# Mutations in a minibinder designed against a putative bacterial nitroreductase

The starting design was a 63-residue minibinder with two helices, modelled on a bacterial protein annotated as a putative nitroreductase containing a TM1586 domain. All structures and mutational effects described here came from computation, and none was measured experimentally.

Target sequence: MIEKRHTVRKYLDQPLDMALVDLLNDRIKQNNELYNLTFKLVTNESDGLSSLAKIMSNNTIQNYIVLAGKECSSLDEKIGYCGADLILYAQSLGLNTWWCGGMFNGKNALKHLDDKDVRVNGVIVIGYGKTQGVPHKSKTADQISHYQGVVPDWFNAGIKALLLAPSALNRQPYIVNGVGNKVSFKVKSGPLSQVDLGIGKYFFEFGAGKSNFEWS

Starting binder sequence: FKFTEMEKILFKSAPPMIPEIIKDYFKELKEILKSKDSKKEKKKKLKEAFEQFINEIMDLFSI

Modelled complex:
């Protein structure tokens, strides 16, 4: 499932099944309540994407999720973490996604939200892909991580999952260090680095299993 | 046709990454052309290399 998830930019002209809309809305509601966010699924519309994104998709975008919340410390990290949950959840439902952290229209996306006193960070395009995509070019485990001692299976699984995560500009800006049951996760400075931090933590947890370690 | 403010930020960050992507692509082209593969296999590999190159460029605009 996680190995099969790839960015997909072109979509079939097929409306989301209403059962899937209900499932997505339920997951978004749970995340919004838990993390104090204002994500919103927008169906049968592409107004929240930039002109460039519409061109790159050959105008096939059907639906998107607005990524937003009230300004707070760690907002961008929370958005990354919850967006990662949604792209993997969407994959499990047979849907494809494209995270548009820069190629979005914030003013248009904001119009769909009840609370206008929030910051729109980006959007995630969602729908039925014309293809299933291809793997991104990736760094190796050695380029982004170090473990002191014999590397446990859960750490290797966490790093393997992390390398499958989408990242801004495909930078994979991760610096992950492990010792015992402690893992520190830092990101190199750059565009959307705190979003990449949230995405990366989610994917590492997915692979490693949250019960095996503690963030440090 | 206007870029968003976030697109402008990303476009300032993307150009330094493009030379390395191009360098890797031409390095792979050279290896394919110098290989012992048949003409048919070289044509297939050249097509795949170009598709990967395009995907890497597009990935600069994925998040």
């Amino acid at each position: 499932m996680i190995e099969k998830r790839h960015t997909v930019r072109k979509y079939l002209d097929q409306p989301l099944d209403m059962a899937l809309v209900d499932l997505l809305n339920d997951r978004i509601k749970q995340n919004n309540e838990l993390y104090n966010l204002t994500f919103k699924l927008v169906t049968n519309e592409s107004d929240g994407l930039s002109s460039l994104a519409k061109i790159m998709s050959n105008n096939t975008i059907q639906n998107y999720i607005v990524l937003a919340g009230k300004e707070c410390s760690s907002l961008d990290e929370k958005i990354g973490y919850c967006g990662a949950d949604l792209i993997l959840y969407a994959q499990s439902l047979g849907l494809n996604t494209w995270w548009c952290g820069g190629m979005f229209n914030g003013k248009n996306a904001l119009k769909h939200l009840d609370d206008k006193d929030v910051r729109v960070n980006g959007v995630i395009v969602i729908g039925y892909g014309k293809t299933q995509g291809v793997p991104h070019k990736s760094k190796t485990a050695d380029q982004i991580s170090h473990y002191q001692g014999v590397v446990p299976d859960w750490f290797n699984a966490g790093i393997k999952a992390l390398l499958l995560a989408p990242s801004a500009l495909n930078r994979q800006p991760y610096i992950v260090n492990g010792v015992g049951n402690k893992v520190s996760f830092k990101v190199k400075s750059g565009p959307l680095s705190q979003v990449d931090l949230g995405i990366g933590k989610y994917f590492f947890e997915f692979g490693a299993g949250k019960s095996n370690f503690e963030w440090s | 046709f206007k870029f968003t403010e976030m697109e402008k930020i990303l476009f300032k960050s993307a150009p330094p990454m493009i030379p390395e992507i191009i360098k890797d692509y031409f390095k792979e082209l050279k290896e394919i052309l110098k290989s012992k593969d048949s003409k048919k296999e070289k044509k297939k590999k050249l097509k795949e290399a170009f598709e990967q190159f395009i995907n890497e460029i597009m990935d600069l605009f994925s998040i």

The binder's N-terminal loop and first helix lay against target S50–I55, the target's G102–F104 loop, and target L169, P191 and L192. Further along that helix, binder D24 formed a salt bridge with target K137. The second helix ran past target V134, K137 and R9, and the C-terminal loop reached target M56, W99, M103, S167 and A168.

Variant 1. L10V and I63T were introduced together. In the first helix, binder L10 had packed against target L169 and P191. The terminal I63 had contacted target W99, S167 and A168, with a backbone hydrogen bond to W99. The predicted effect was weaker binding, and the starting design was retained. The variant could not be placed reliably on the target. Both mutations shortened a hydrophobic side chain, which may have cost packing, but their effects could not be separated.

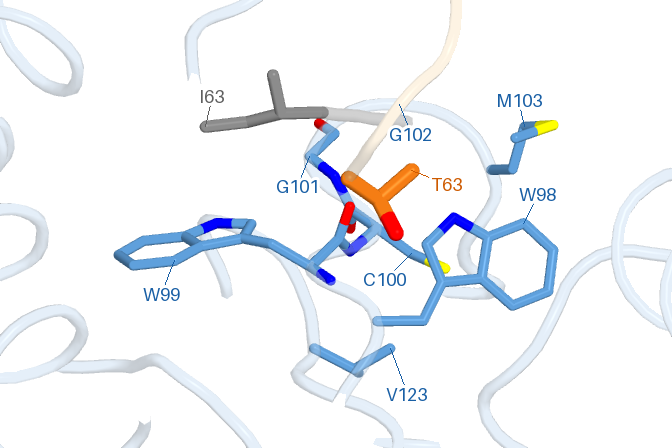
I63T near target W99–M103, with the variant laid onto the earlier design's pose; in close-ups the old side chain is gray, the new one orange and the target's residues blue. Each close-up shows one of several predicted models, with close polar atoms joined by dashes; some don't hold up in repeat predictions, and the text doesn't count them.

Variant 2. N55D replaced an amide with a carboxylate in the second helix, where binder N55 had rested on target V134. The binder ended up with poorer predicted binding, and the mutation was dropped. No dependable pose emerged. Because the two side chains are nearly the same size, the added charge or the lost hydrogen-bond donor was a likelier cause than fit.

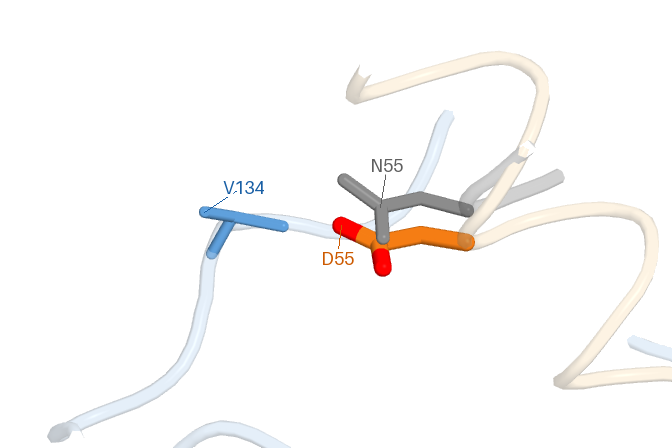
N55D beside target V134.

Variant 3. E7Y altered a first-helix residue that had hydrogen-bonded to target S50 and lain against target M103. Compared with the starting design, its modelled binding was judged worse. Its position on the target was uncertain. A rigid aromatic ring may have been unable to reproduce the glutamate's hydrogen bond in the space available.

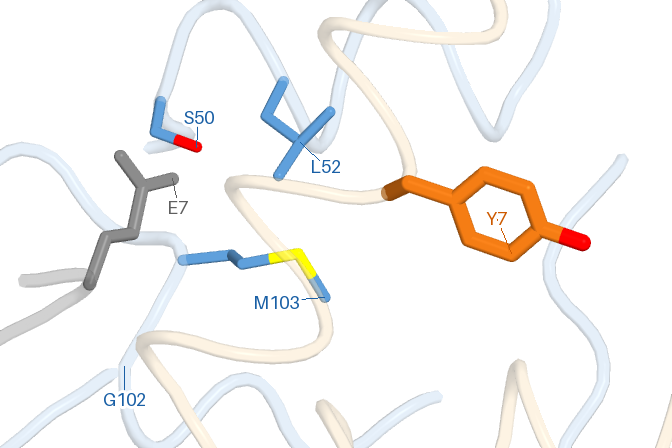
E7Y near target S50, L52, G102 and M103, with the variant laid onto the earlier design's pose.

Variant 4. E56Q and S62Q were combined. Binder E56, in the second helix, had contacted target K137, and S62, in the C-terminal loop, had hydrogen-bonded to target R9. The variant was predicted to lose affinity and was set aside. It yielded no trustworthy pose. Removing a negative charge near the lysine or enlarging the loop residue could each have been responsible.

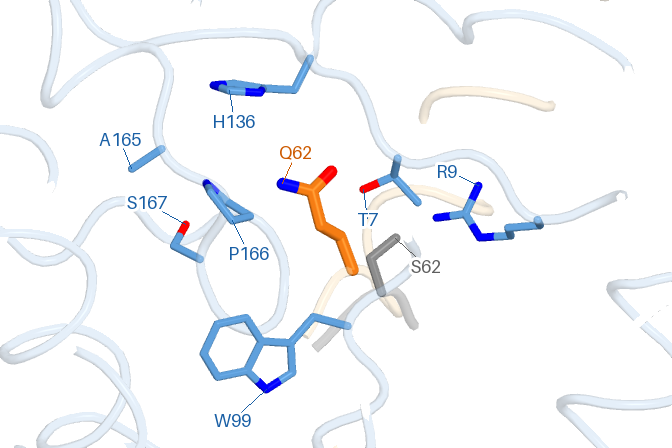
S62Q with target R9, W99, P166 and S167.

Variant 5. T4N and S62D changed both terminal loops. Binder T4 had hydrogen-bonded to the backbone of target G102, and S62 to target R9. The computed effect was stronger binding, and this became the best design so far. N4 bonded to the backbones of target G102 and F104. D62 nestled against target C100, G101 and M103, hydrogen-bonded to the backbone of G101–M103, and made a backbone-to-backbone bond with target L169. Binder I63 also reached target L192, while binder D59 and L60 lost their packing on target N170 and L169, respectively. A carboxylate is well suited to accepting hydrogen bonds from consecutive backbone amides, which offered a plausible reason for the gain, although neither mutation was tested alone.

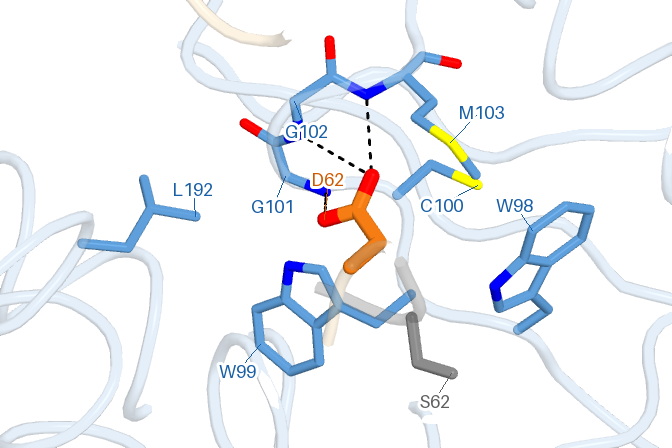
S62D beside target W98–M103 and L192.

Variant 6. I63N placed a polar amide at the binder's C-terminus, where isoleucine had been in contact with target W99, P166, S167, A168 and L192. In the model, the binder ended up binding far worse, and I63 was kept. No reliable complex was obtained. Asparagine was probably a poor substitute among these largely nonpolar neighbours, since burying an amide is costly unless it finds hydrogen-bond partners.

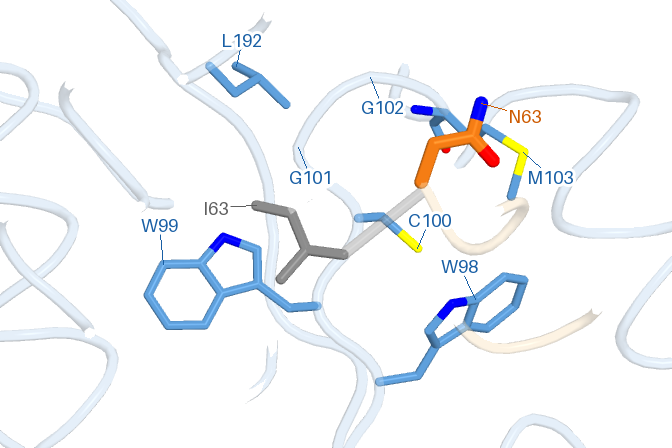
I63N near target W99–M103 and L192, with the variant laid onto the earlier design's pose.

Variant 7. N4T restored the original threonine, and D62E lengthened the acidic side chain by one carbon. Binder N4 had bonded to the backbones of target G102 and F104, and D62 to that of G101–M103. Predicted binding was judged worse than that of the best design so far, and both mutations were discarded. The pose was unresolved. Glutamate may have overshot the backbone amides, but the reversion at position 4 could also have contributed.

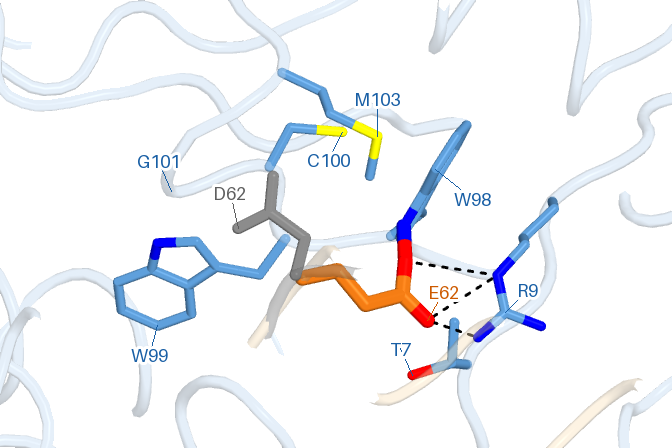
D62E with target R9, W98–G101 and M103.

Variant 8. I9L exchanged one hydrophobic isomer for another in the first helix, where binder I9 had only grazed target P191. The variant was expected to keep about the same affinity, and I9 was retained. L9 made similarly marginal contact with P191, suggesting that side-chain branching mattered little at this edge of the interface.

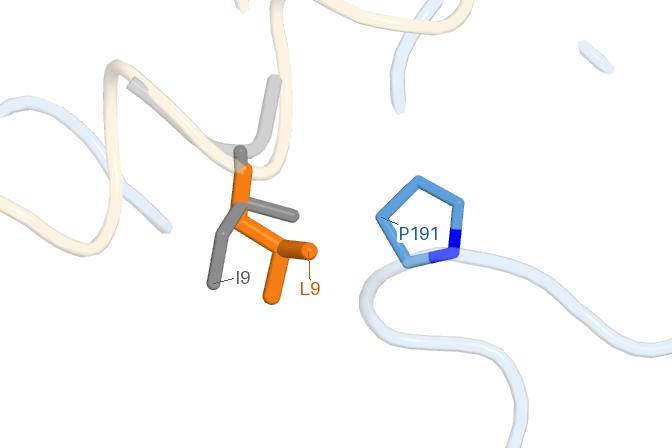
I9L beside target P191.

Variant 9. D62F put an aromatic ring in place of the binder aspartate that had bonded to the backbone of target G101–M103. The predicted effect was much weaker binding, and D62 stayed. The variant had no well-defined placement. Phenylalanine is much larger and cannot make the carboxylate's hydrogen bonds, so this single mutation supported the view that the target loop preferred a compact polar partner.

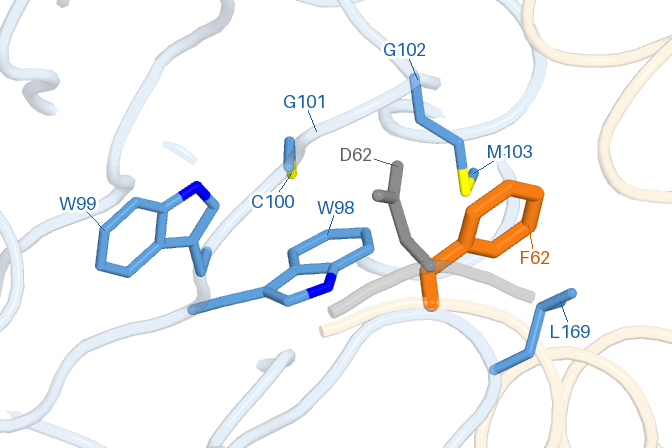
D62F with target W98–M103 and L169.

Variant 10. E56D shortened a second-helix side chain while preserving its charge. Binder E56 had lain against target K137. The binder ended up with far better predicted binding, and the variant became the best design so far. D56 itself only brushed target P135 and K137. Elsewhere, binder E20 gained contact with K137 and binder E51 and Q52 with target V134, while binder I63 lost its backbone bond to target W99. The shorter side chain may have let the helices settle closer to this target loop, since its own contacts did not explain so large a gain.

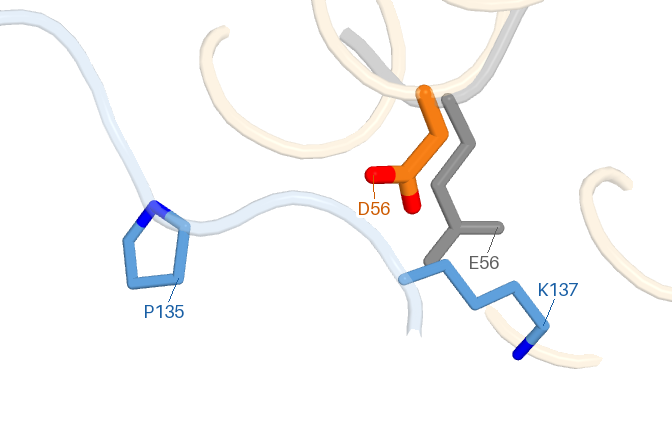
E56D beside target P135 and K137.

Variant 11. S13T and I63T were made together. Binder S13, in the first helix, had made only glancing contact with target L169, whereas I63 had packed against target W99, P166–A168 and L192. Modelled binding was judged far worse than that of the best design so far, and neither mutation was kept. No credible pose was found. Given the result for I63N, a smaller, more polar terminal residue was the likelier cause, though S13T could not be excluded.

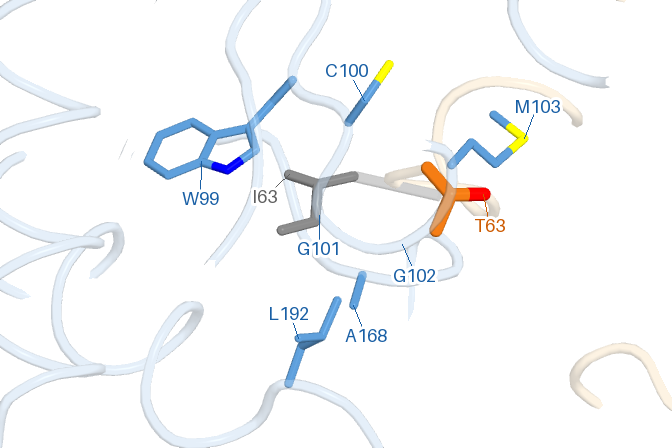
I63T near target W99–M103, A168 and L192, with the variant laid onto the earlier design's pose.

Variant 12. N4W and D59E enlarged two binder side chains. N4 had bonded to the backbones of target G102 and F104. D59, in the second helix, had formed a salt bridge with target R9 and had both packing and a backbone bond with target N170. The variant was predicted to lose a great deal of affinity and was rejected. W4 found no stable contact with the target. E59 kept the salt bridge and touched target H136 and N170, but lacked the backbone bond. Binder F1 came away from target S51 and L52, and binder E7 lost its bond to target S50. New contacts from binder I9 to target P191 and from the I63 backbone to target W99 evidently did not compensate. The losses near the N-terminus suggested disruption by the tryptophan, but did not isolate it from D59E.

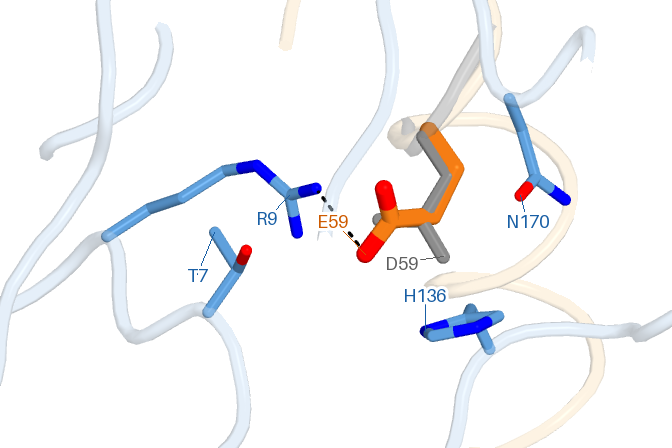
D59E with target T7, R9, H136 and N170.

Variant 13. E7D and E51Y changed one residue in each helix. Binder E7 had hydrogen-bonded to target S50 and contacted target L52 and M103, while E51 had rested on target V134. The computed effect was weaker binding, and both glutamates were retained. D7 bonded to the backbone of M103 instead of S50. Y51 stayed on V134 and added a hydrogen bond to target T131, while binder I9 gained contact with target P191, and D62 with target R9 and W98. However, binder F1 lost target L52, and binder N4 and M6 lost target G102. Aspartate may have been too short to hold the N-terminal region in place, although the share due to E51Y was unknown.

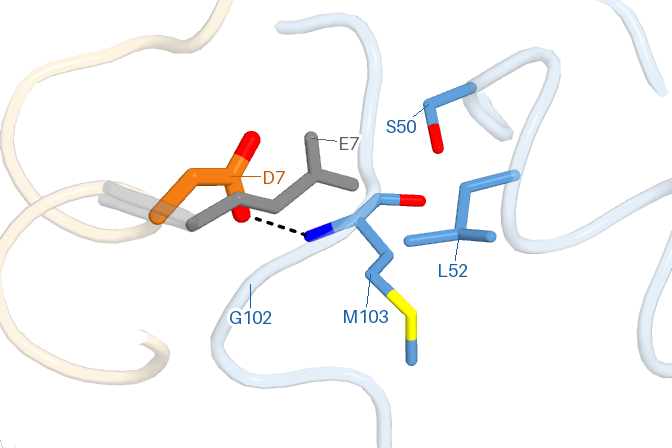
E7D with target S50, L52, G102 and M103.

Variant 14. F61Y added a hydroxyl to the C-terminal loop, where binder F61 had packed against target M56 and M103. The binder ended up binding far worse in the prediction, and F61 was kept. Y61 made only faint contact with those methionines and target L169, and binder E51 lost contact with target V134. The hydroxyl may have been hard to accommodate in these nonpolar surroundings.

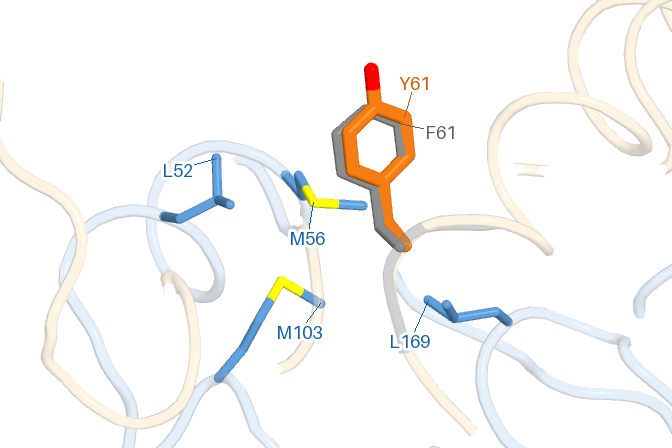
F61Y with target L52, M56, M103 and L169.

Variant 15. F3L and L10M were paired. Binder F3, in the N-terminal loop, had just reached target L52, and L10 had packed against target L169 and P191. Predicted binding was judged better, and the variant became the best design so far. L3 remained peripheral, while M10 contacted target G102, M103 and L169. Binder D62 gained packing on G102, and I63 recovered its backbone bond to target W99. Binder N4 lost its bond to target F104, and F61 no longer packed on target M56 or M103. The longer, flexible methionine may have fitted the target loop better than leucine, but a contribution from F3L remained possible.

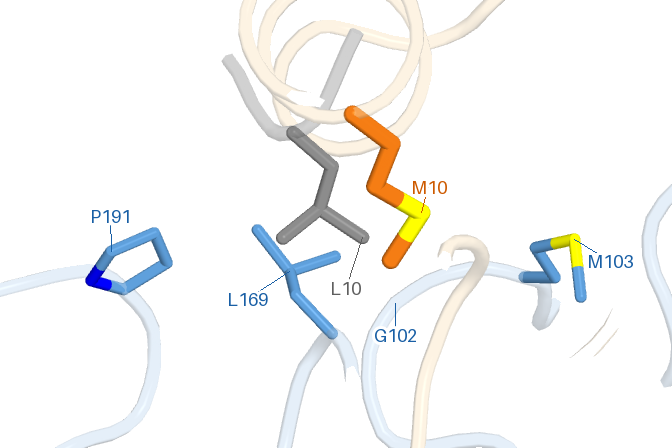
L10M with target G102, M103, L169 and P191.

Variant 16. N55D was tested again in the updated background, where binder N55 had hydrogen-bonded to target R9 as well as contacting target V134. The variant was expected to lose affinity, and N55 was kept. D55 stayed on V134 and formed a salt bridge with R9, so the contacts alone did not explain the result. With binder D56 and D59 nearby, another carboxylate may have cost more in repulsion or desolvation than the salt bridge returned. Variant 2 had a similarly acidic neighbourhood.

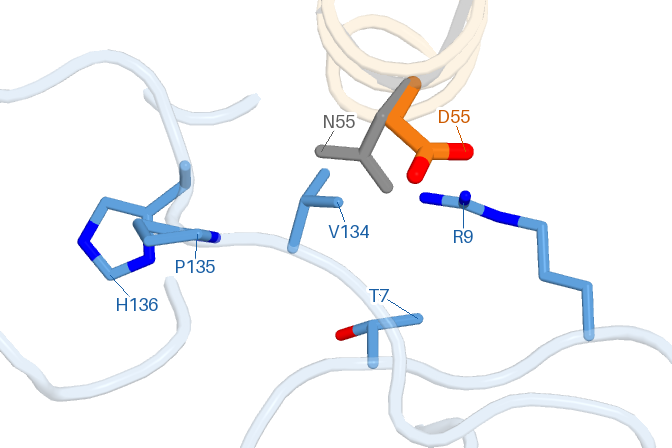
N55D with target R9 and V134–H136.

Variant 17. I63V shortened the terminal side chain while keeping it nonpolar. Binder I63 had contacted target W99, P166–A168, L192 and I199, with a backbone bond to W99. The predicted effect was weaker binding, and I63 was retained. V63 still touched W99 and P166–A168, but lost L192, I199 and the backbone bond. Binder N4 regained its bond to target F104, while binder M6 lost target L192, E51 lost target V134, and M58 lost its backbone bond to target R9. Valine appeared too short to fill the site.

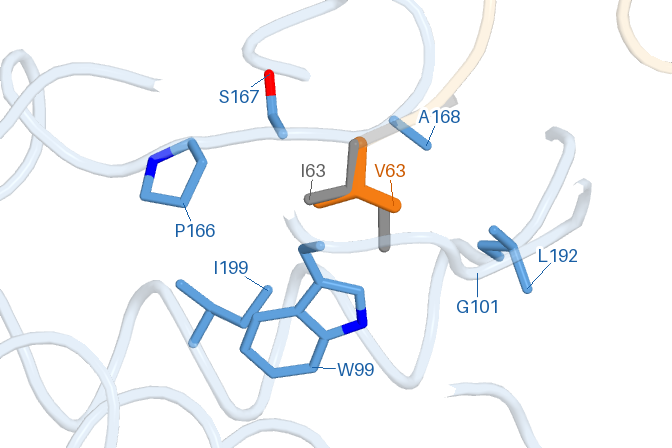
I63V with target W99, P166–A168, L192 and I199.

The best design overall was variant 15, which carried F3L, T4N, L10M, E56D and S62D. It had a confidently modelled interface and was predicted to bind far better than the starting design.

Final binder sequence: FKLNEMEKIMFKSAPPMIPEIIKDYFKELKEILKSKDSKKEKKKKLKEAFEQFINDIMDLFDI

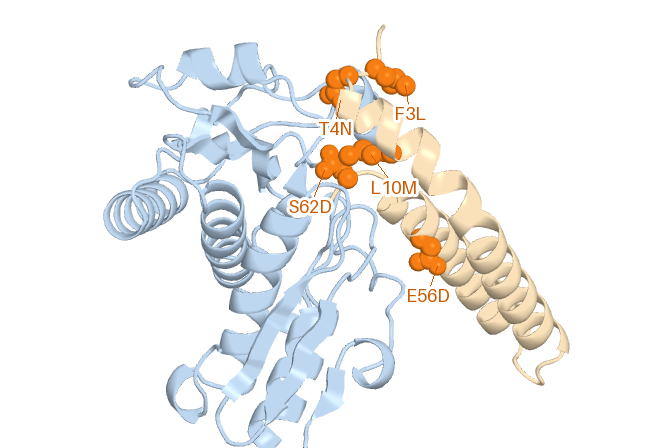
The whole final complex, with the target pale blue, the binder pale orange and the side chains that differ from the start shown as orange spheres.

For this target, the predictions favored a binder anchored through its C-terminal loop. Position 62 called for a short carboxylate facing the backbone of target G101–M103, and position 63 for a hydrophobic side chain long enough to reach target L192 and I199. A bulky aromatic at 62 and smaller or polar residues at 63 were disfavored. At 61, phenylalanine was strongly preferred to tyrosine, even though its packing did not persist in the final model.

At the other end of the binder, the favored combination was F1 against target S51, L52 and I55, a small polar residue at 4 bonding to target G102, a glutamate at 7 reaching target S50, and a methionine at 10 against target G102, M103 and L169. The support for N4 and M10 came only from paired mutations. In the second helix, the predictions favored a neutral amide at 55 and a short acid at 56, with D59 retained opposite target R9. They argued against adding an acid at 55, even where it could form a salt bridge.